Reading a designed binder against a bacterial DNA methyltransferase

The binder covers a patch where a tryptophan on a target helix sits among a histidine, a valine and several positively charged residues, with a loop of mostly small residues along one edge. The target is a DNA methyltransferase from bacteria, and the binder is a small protein built of helices. Structures and binding outcomes alike come from a prediction model that scores the modelled interface; nothing here is measured.

Target: MDQEKTIGFSELVRSAVKRIPRGRVATYGQIAKLAGNPRAARGVVWILHSSSGKHGLPWHRVINSRGVIALKPGTGLEEQVMRLVDEGVRVEPGGRVDLKKYQWAD
Starting binder: QEKKKKKKFTKEDLKLKKAAQEKMEKIYERLYLKLVSEGLLDGDDPEVDRRILRELTSEFERLAREHAASPAVARFIRNKLSAFLSAFNNAQ

Modelled complex:
Amino acid sequence: MDQEKTIGFSELVRSAVKRIPRGRVATYGQIAKLAGNPRAARGVVWILHSSSGKHGLPWHRVINSRGVIALKPGTGLEEQVMRLVDEGVRVEPGGRVDLKKYQWAD
Amino acid sequence: QEKKKKKKFTKEDLKLKKAAQEKMEKIYERLYLKLVSEGLLDGDDPEVDRRILRELTSEFERLAREHAASPAVARFIRNKLSAFLSAFNNAQ
């Protein structure tokens, strides 16, 4: 896939994140794949941190491939946990979510 | 002991927070374009990562120091940096 369409990648990431259903989670790699670049999970991090507030994105529904919230305590872990729990997602100690149960079947 | 500062934003702090957020967004956009031009999105290069993250940290630290008179806003900026670094390092 031609990577010169980086503006298109950002819009595809935002679109994919908006589609994560309430009560489900997706991984950064899953979002990157949906946006056309399965190797660009770190690009998803950039986009979520640069534009989630501006676009009202459900950034809290994105976690890493081990089912763990990528934020450390004191850097947003607590807020992400609360948002997921509000949606009925069980979050285990250490910010762990059971991907088999909660991962979005895109 | 009773000189504990509140972490709530004043009206002025909310205006400064919004302006700082816009500046942080511009920093992210510029560095994202550098990542794209250097191929970072398609793979891992620790040297590129280290350079770009150092630049991001430097820019956010400078922005936070510019808001030293508003500790809540300076902390907001530092917290955004810390959240990004944690997510970037643990997103795989």
């Amino acid at each position: 896939m031609d990577q010169e369409k980086t503006i298109g990648f950002s819009e595809l990431v935002r679109s994919a994140v908006k589609r994560i259903p309430r009560g489900r989670v997706a991984t950064y790699g899953q979002i990157a794949k949906l946006a056309g670049n399965p190797r660009a999970a770190r690009g998803v991090v950039w986009i979520l941190h640069s534009s989630s507030g501006k676009h009202g994105l459900p950034w809290h529904r994105v976690i890493n491939s081990r089912g763990v919230i990528a934020l450390k305590p004191g850097t947003g872990l607590e807020e992400q946990v609360m948002r997921l729990v509000d949606e009925g997602v069980r979050v285990e100690p250490g910010g762990r979510v059971d991907l088999k149960k909660y991962q979005w079947a895109d | 002991q009773e000189k504990k500062k509140k972490k709530k934003f004043t009206k002025e702090d909310l205006k400064l927070k919004k302006a700082a957020q816009e500046k942080m967004e511009k920093i992210y956009e510029r560095l994202y374009l550098k990542l794209v031009s250097e191929g970072l999105l398609d793979g891992d290069d620790p040297e590129v990562d280290r350079r770009i993250l150092r630049e991001l940290t430097s820019e956010f630290e400078r922005l936070a120091r510019e808001h030293a008179a508003s500790p809540a806003v300076a902390r907001f900026i530092r917290n955004k940096l810390s959240a990004f670094l944690s997510a970037f390092n643990n997103a795989q």

At the start, the binder's second helix lays Tyr28, Leu31, Tyr32 and Leu35 against the target's Trp46, and Ile52 on the third helix joins them. On the fourth helix, Phe84 packs on the target's Val45, Trp46 and His49. The binder's acids Glu29, Asp44 and Asp49 form salt bridges with the target's Lys54 and Arg42. Each design below changes the reference, the best binder so far, and a design replaces the reference only if it scores better.

Q: What do L31I/L40N/L41I/G43A do, one on the second helix and three in the loop after it?

A: The design is neither superior nor inferior by the score, so the starting binder remains the reference. Ile31 still packs on the target's Trp46, and Ala43 keeps its backbone hydrogen bond to the target's Arg42. Ile41 holds the target's Phe9 but loses Ala40, while Asn40 gives up only a slight touch on Arg42. The likely reason for so little change is that the two isoleucines are as greasy as the leucines they replace.

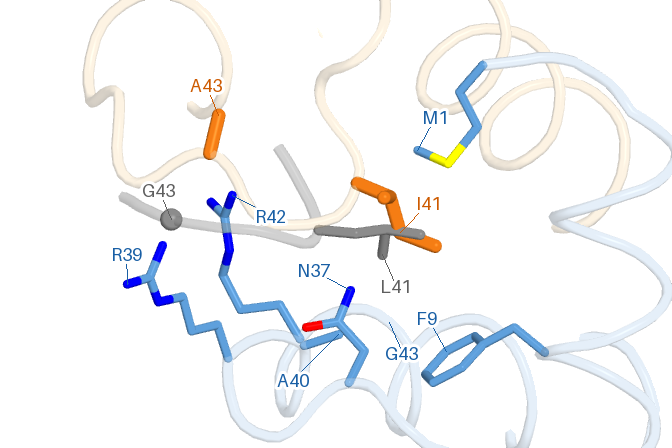
Close-up of L41I and G43A, with old side chains gray, new ones orange, and the target's residues, including Phe9, Ala40 and Arg42, blue. Each close-up shows one of several predicted models, with close polar atoms joined by dashes; only those that persist from model to model count as bonds in the text.

Q: What follows from A87D/F88Y, two neighbours near the end of the fourth helix?

A: This design is predicted to bind more tightly and becomes the reference, carrying both changes forward. Ala87 only brushes the target; Asp87 hydrogen-bonds to the target's Tyr28 and His49. Tyr88 still packs on the target's Arg42 and Trp46, adds Val45, and gains a backbone hydrogen bond to Arg42. Ser86 loses its contacts with Ala70 and Lys72. The new polar contacts of Asp87 may help, but the pair is not separated here.

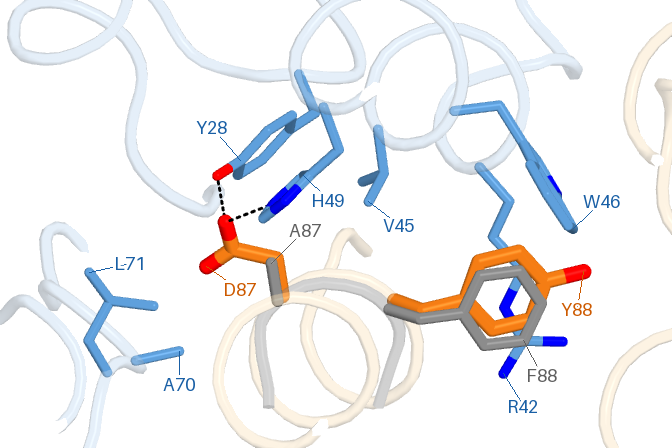
Close-up of A87D and F88Y beside the target's Tyr28, Arg42, Val45, Trp46 and His49.

Q: How does the reference respond to K4L/L31G, on the first and second helices?

A: By the model, it is about as likely to bind as before, and the reference stays. Residue 4 has no steady contact with the target in either form. Gly31 has no side chain to lay on the target's Trp46, so that packing nearly vanishes, while the binder's Tyr32 gains packing on the target's Ser10. At the tail, Gln92 exchanges its backbone bond to Ser65 for one to Gly29. That gain at Tyr32 may offset the loss at 31.

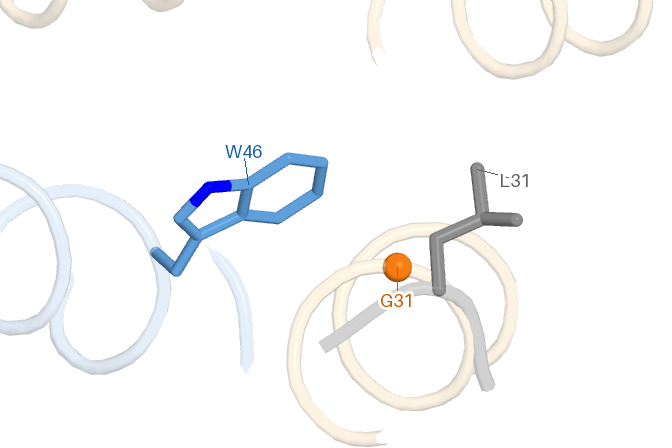
Close-up of L31G beside the target's Trp46.

Q: What is the effect of Y28F/S86D, on the second and fourth helices?

A: The predicted stability of the complex is essentially unchanged, so the reference is kept. The binder's Phe28 packs on the target's Trp46, His49 and Ser50 just as Tyr28 does, which suggests that the ring matters there more than the hydroxyl. Asp86 gains a salt bridge with the target's Lys72. Elsewhere, the binder's Asp42 loses its hydrogen bond to Asn37, and Asp87 no longer packs on the target's Tyr28.

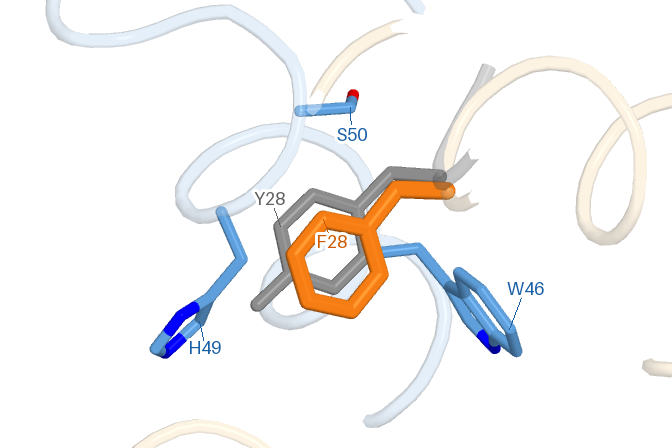
Close-up of Y28F beside the target's Trp46, His49 and Ser50.

Q: What happens with L31D/Y32E/A83I/N90M, spread over the second and fourth helices?

A: These changes are predicted to destabilize the complex, and the reference stands. Asp31 loses the target's Trp46 altogether, whereas Glu32 keeps its packing and adds a hydrogen bond to Ser50. Ile83 shifts to slight touches on Gly76 and Leu77. Met90 gives up hydrogen bonds to Asn64 and Arg66. A charged acid is a poor partner for a tryptophan ring, which may be part of the cost, though four changes arrive together.

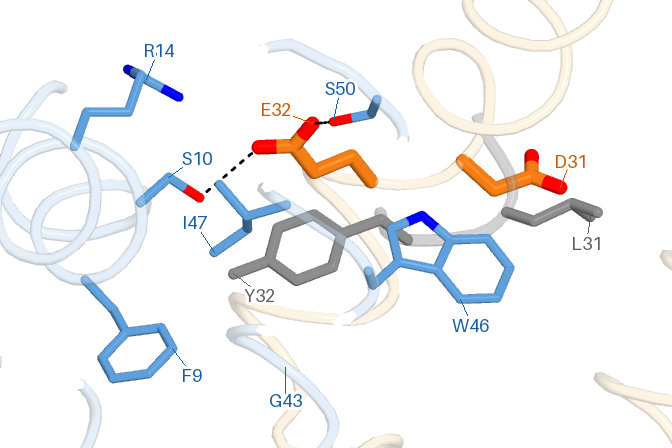
Close-up of Y32E and L31D beside the target's Ser10, Trp46, Ile47 and Ser50.

Q: Do larger side chains at the tail, A91M/Q92Y, alter the result?

A: The score barely separates this design from the reference, which remains in place. Met91 reaches more of the target than Ala91, adding Arg42 and Val45 to Tyr28 and Ala41. Tyr92 packs on Ala41 but loses the backbone hydrogen bond to Ser65. Ser86 regains contacts with Ala70 and Lys72, while the binder's Asn79 loses Gly74 and Thr75. Gains and losses may simply balance.

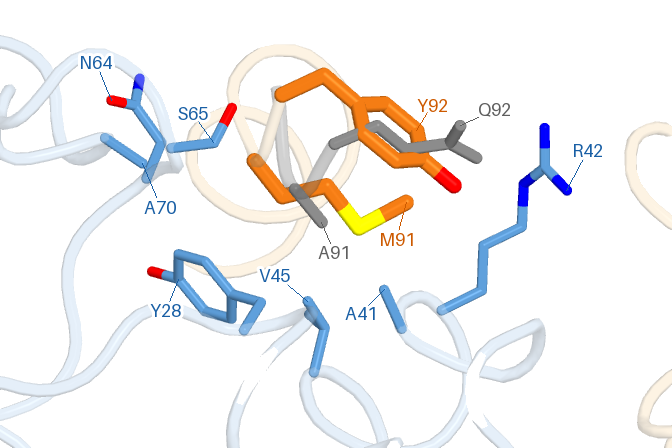
Close-up of A91M and Q92Y beside the target's Tyr28, Ala41, Arg42, Val45 and Ser65.

Q: What do Y28F/D87A do, the second of them removing the acid near the end of the fourth helix?

A: The design is predicted to bind about as well as the reference, which is unchanged. The binder's Phe28 again keeps all of Tyr28's packing. Ala87 cannot form Asp87's side-chain hydrogen bonds to the target's Tyr28 and His49, and keeps only packing on Val45. Their loss carries no visible penalty here, and the contacts do not explain why.

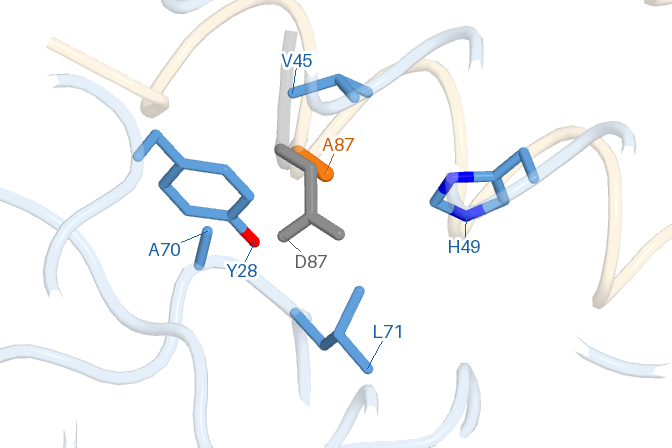
Close-up of D87A beside the target's Tyr28, Val45 and His49.

Q: What comes of Y28F/L35F/D42E/S86T, two on the second helix, one in the loop and one on the fourth helix?

A: By the score this design is superior, and all four changes pass into the new reference. The binder's Phe28 keeps its packing and gains a backbone hydrogen bond to the target's Trp46, on which Phe35 also packs. Glu42 trades Asp42's salt bridge with Arg39 for a backbone hydrogen bond to it. Thr86 packs on Ala70, and Leu41 gains a backbone bond to Asn37. The larger aromatic surface of Phe35 may help against Trp46, but no change is tested alone.

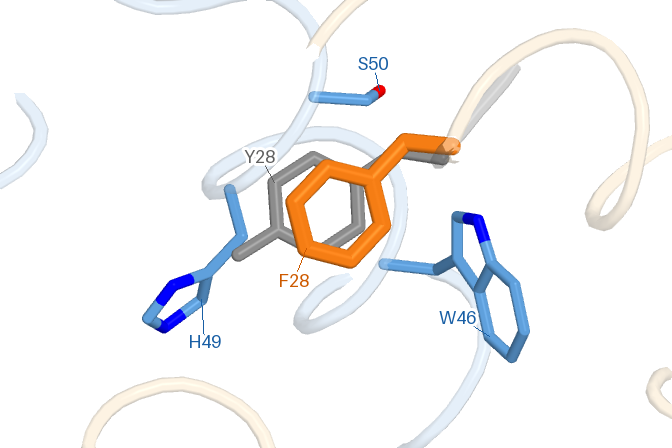
Close-up of Y28F beside the target's Trp46, His49 and Ser50.

Q: How does the reference take two tyrosines, L33Y/L41Y, on the second helix and in the loop?

A: It is less likely to bind, by the model, and the reference holds. Leu33 touches the target only lightly, and Tyr33 has no steady contact. Tyr41 keeps the target's Phe9 and Ala40 and packs on Asn37, but loses its backbone hydrogen bond there. Nearby, the binder's Glu42 and Asp44 lose their contacts with Arg39 and Arg42. Tyrosine's extra bulk may disturb this loop.

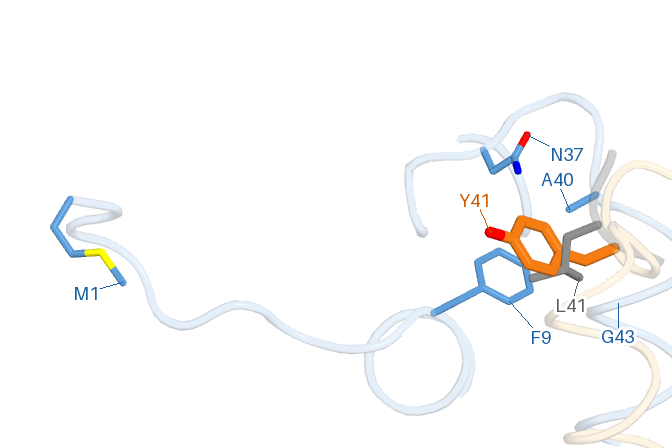
Close-up of L41Y beside the target's Phe9, Asn37 and Ala40.

Q: What is the result of N79G/A83I/F84L/Q92A, three on the fourth helix and one at the tail?

A: The complex is predicted to be strongly destabilized, so nothing is carried forward. The whole binder also settles in a shifted position, which blurs the reading of single contacts. Gly79 loses Asn79's contacts with the target's Gly74 and Thr75. Leu84 only grazes His49, where Phe84 packs on Val45, Trp46 and His49. Ile83 packs on Lys72 and Thr75, and Ala92 keeps its backbone bond to Ser65. Losing the aromatic ring at 84 is a plausible contributor.

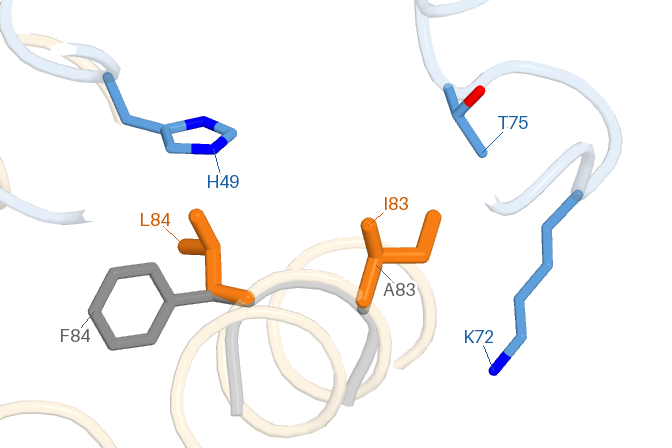
Close-up of A83I and F84L, with the old binder laid onto the new pose, beside the target's His49, Lys72 and Thr75.

Q: What do Y32T/I52F change, on the second and third helices?

A: They are predicted to make binding much weaker, and the reference is retained. Tyr32 packs on the target's Thr6, Trp46 and Ile47; Thr32 keeps only Trp46, probably because it is much smaller. Phe52 finds no steady contact, although Ile52 packs on Trp46. The binder's Phe28 and Leu41 also lose their backbone hydrogen bonds. Which change costs more is not resolved.

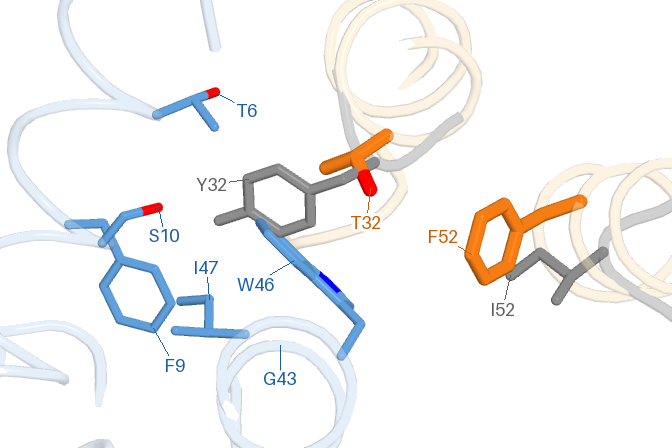
Close-up of Y32T and I52F beside the target's Thr6, Trp46 and Ile47.

Q: What happens when F28Y/L41I/I52V/F84V are made together, across three helices and the loop?

A: By the score the design is far inferior, leaving the reference as it is. The binder's Tyr28 keeps its packing but not the backbone bond to Trp46. Ile41 holds Phe9 while losing Ala40 and Asn37. Val52 still packs on Trp46. Val84 keeps only His49, without Val45 and Trp46, and the smaller side chain with no ring there is a likely part of the loss.

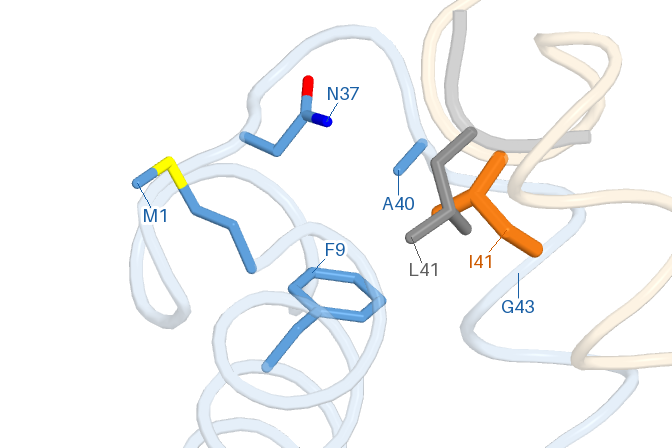
Close-up of L41I beside the target's Phe9, Asn37 and Ala40.

Q: What is the outcome of E25R/L41Y/L56Y/A91L, touching the second and third helices, the loop and the tail?

A: It is far less likely to bind, by the model, and the reference continues. Arg25 packs on the target's Lys54, and two positive charges in close quarters should repel. Tyr41 loses its backbone bond to Asn37, and Tyr56 loses Leu56's packing on Trp46. Leu91, by contrast, gains contacts with Ala41 and Val45. The added packing does not rescue the design, and the share of each change is unknown.

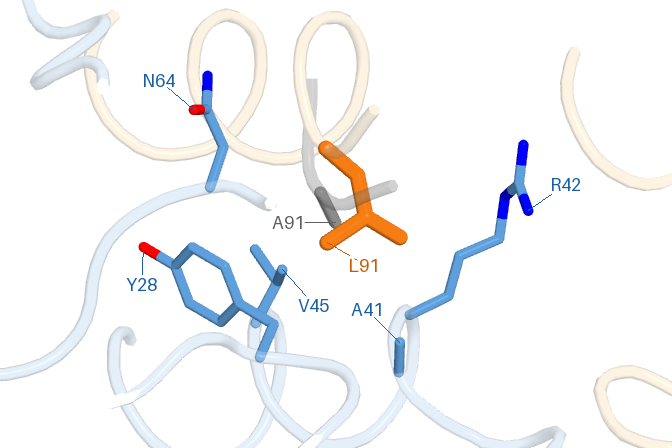
Close-up of A91L beside the target's Tyr28, Ala41, Arg42 and Val45.

Q: What does K4L/L31G do now, on a reference that carries Phe28, Phe35, Glu42 and Thr86?

A: The pair is predicted to stabilize the complex, and both changes join the reference. Residue 4 still has no steady contact, and Gly31 again barely meets the target's Trp46. The binder's Tyr32 now packs on Phe9 and Ser10, and Phe35 on Arg42, though Phe28 loses its backbone bond to Trp46. The same pair makes no difference in the earlier setting, so its benefit seems to depend on its surroundings, perhaps through the new packing of Tyr32 and Phe35.

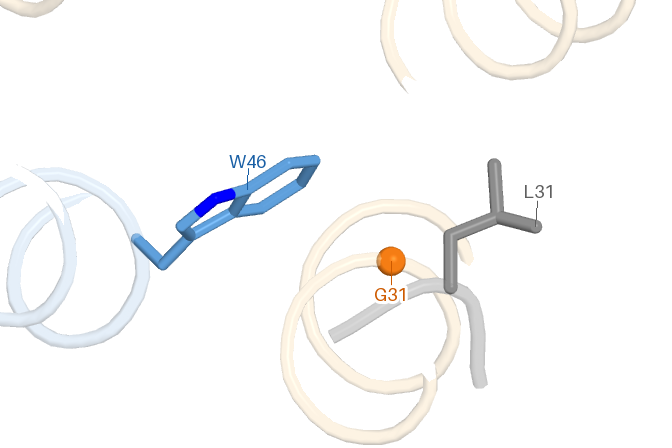
Close-up of L31G beside the target's Trp46.

Q: How do Y32F/E42L/F84I/D87E fare, on the second helix, the loop and the fourth helix?

A: Binding is predicted to be much weaker, and the reference does not move. Phe32 keeps most of Tyr32's packing but loses Ser10. Leu42 removes an acid near the target's Arg39. Glu87 keeps both hydrogen bonds of Asp87 and packs more widely. Ile84 holds only His49, losing Val45 and Trp46, which again suggests that a ring is needed at 84, though three other changes come with it.

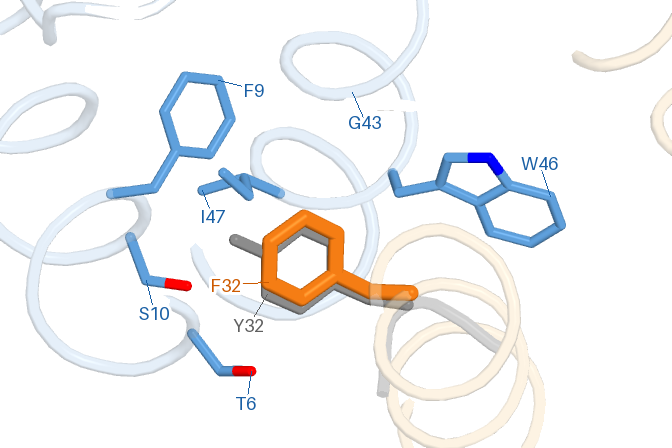
Close-up of Y32F beside the target's Thr6, Phe9, Ser10, Trp46 and Ile47.

Q: Do two methionines side by side on the third helix, I52M/L53M, matter?

A: The design scores level with the reference, which stays. Ile52 packs on the target's Trp46 and Met52 hardly does, but Met53 takes up the packing that Leu53 lacks. One greasy contact probably stands in for the other.

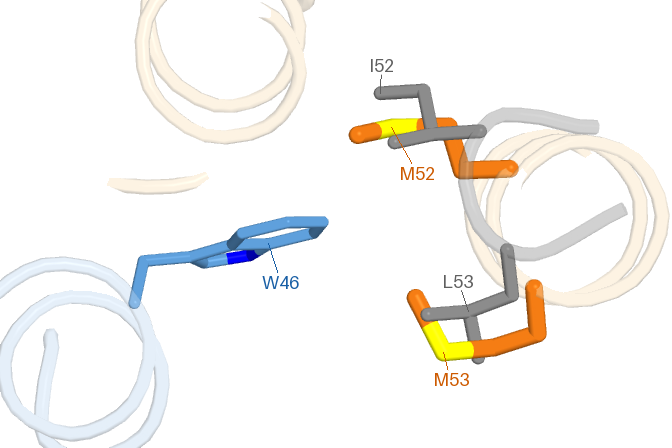
Close-up of I52M and L53M beside the target's Trp46.

Q: What follows from L56V/D87N, on the third and fourth helices?

A: No real shift in binding is predicted, and the reference is kept. Val56, though smaller, still packs on the target's Trp46. Asn87 keeps the hydrogen bond to His49 and the packing on Tyr28, but loses the hydrogen bond to Tyr28 and the packing on Val45. A negative charge at 87 therefore appears unnecessary.

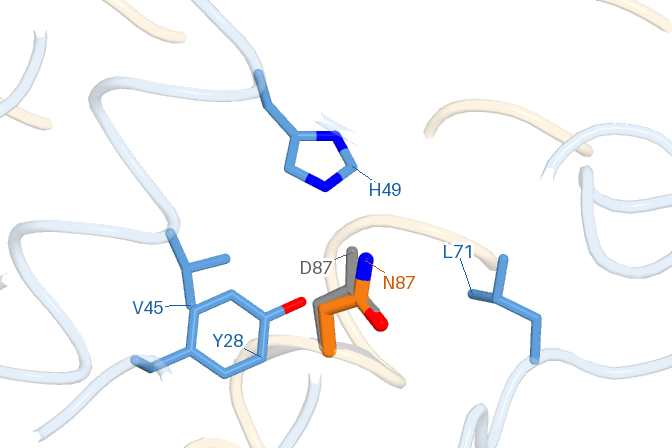
Close-up of D87N beside the target's Tyr28, Val45 and His49.

Q: What do A83L/A91M bring, on the fourth helix and at the tail?

A: The design is predicted to bind more weakly than the reference. Leu83 moves its packing from the target's Thr75 to His49 and Leu77. Met91 adds Val45 and a backbone bond to Ser65. Meanwhile the binder's Tyr32 loses Phe9 and Thr86 loses Leu71. Leucine's greater bulk at 83 may disturb its surroundings, but the two changes are not separated.

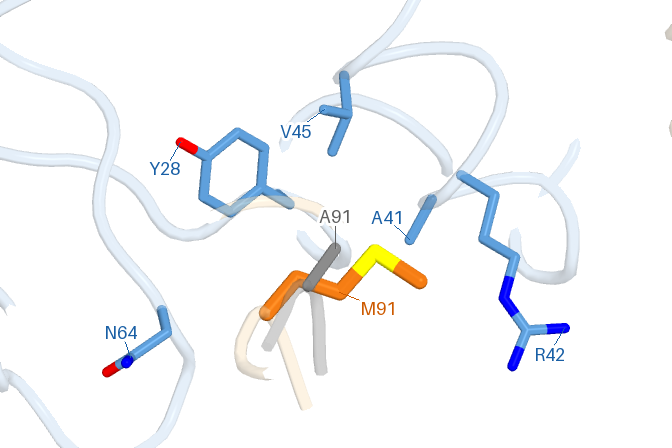
Close-up of A91M beside the target's Tyr28, Ala41, Arg42 and Val45.

The best design overall is the one reached with K4L/L31G. It also carries A87D/F88Y and Y28F/L35F/D42E/S86T, and it is predicted to bind far more tightly than the starting binder.

Final binder: QEKLKKKKFTKEDLKLKKAAQEKMEKIFERGYLKFVSEGLLEGDDPEVDRRILRELTSEFERLAREHAASPAVARFIRNKLSAFLTDYNNAQ

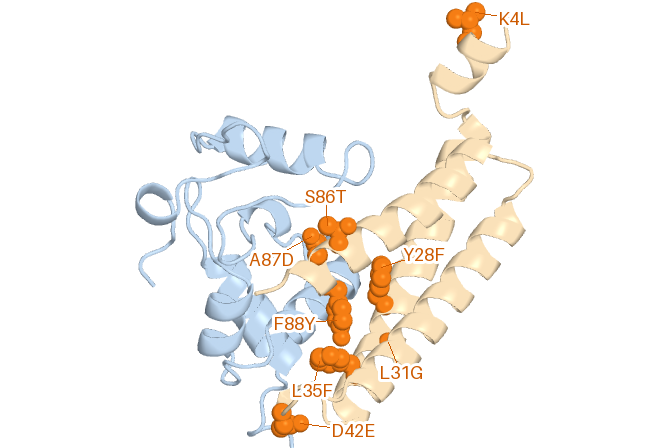
The whole final complex, with the target pale blue, the binder pale orange, and the side chains that differ from the start shown as orange spheres.

What does this target want from a binder? Above all, the predictions favor greasy and aromatic side chains around its Trp46. Phe84 is the clearest case: leucine, valine and isoleucine there all lose Val45 and Trp46, and all appear in much weaker designs, though always in company. Tyr32 also looks worth keeping, since glutamate, threonine and phenylalanine each come with a loss. Position 28 accepts either Tyr or Phe, and Phe35 belongs to a group that improves the score. On the third helix, 52 and 56 tolerate some greasy swaps, but an aromatic ring at either loses Trp46 in a much weaker design.

Position 31 needs no side chain, as glycine serves well there, while aspartate appears in a weaker design. Leu41 suits the loop better than tyrosine, as far as grouped changes can show. Small Ala83 seems preferable to isoleucine or leucine.

Around the target's Arg42 and Lys54, acids such as Asp49 and Glu29 are sensible partners, and a positive charge at 25 is best avoided. Asp87 makes good polar contacts, yet alanine and asparagine do as well in the designs tried, so it is useful rather than proven essential.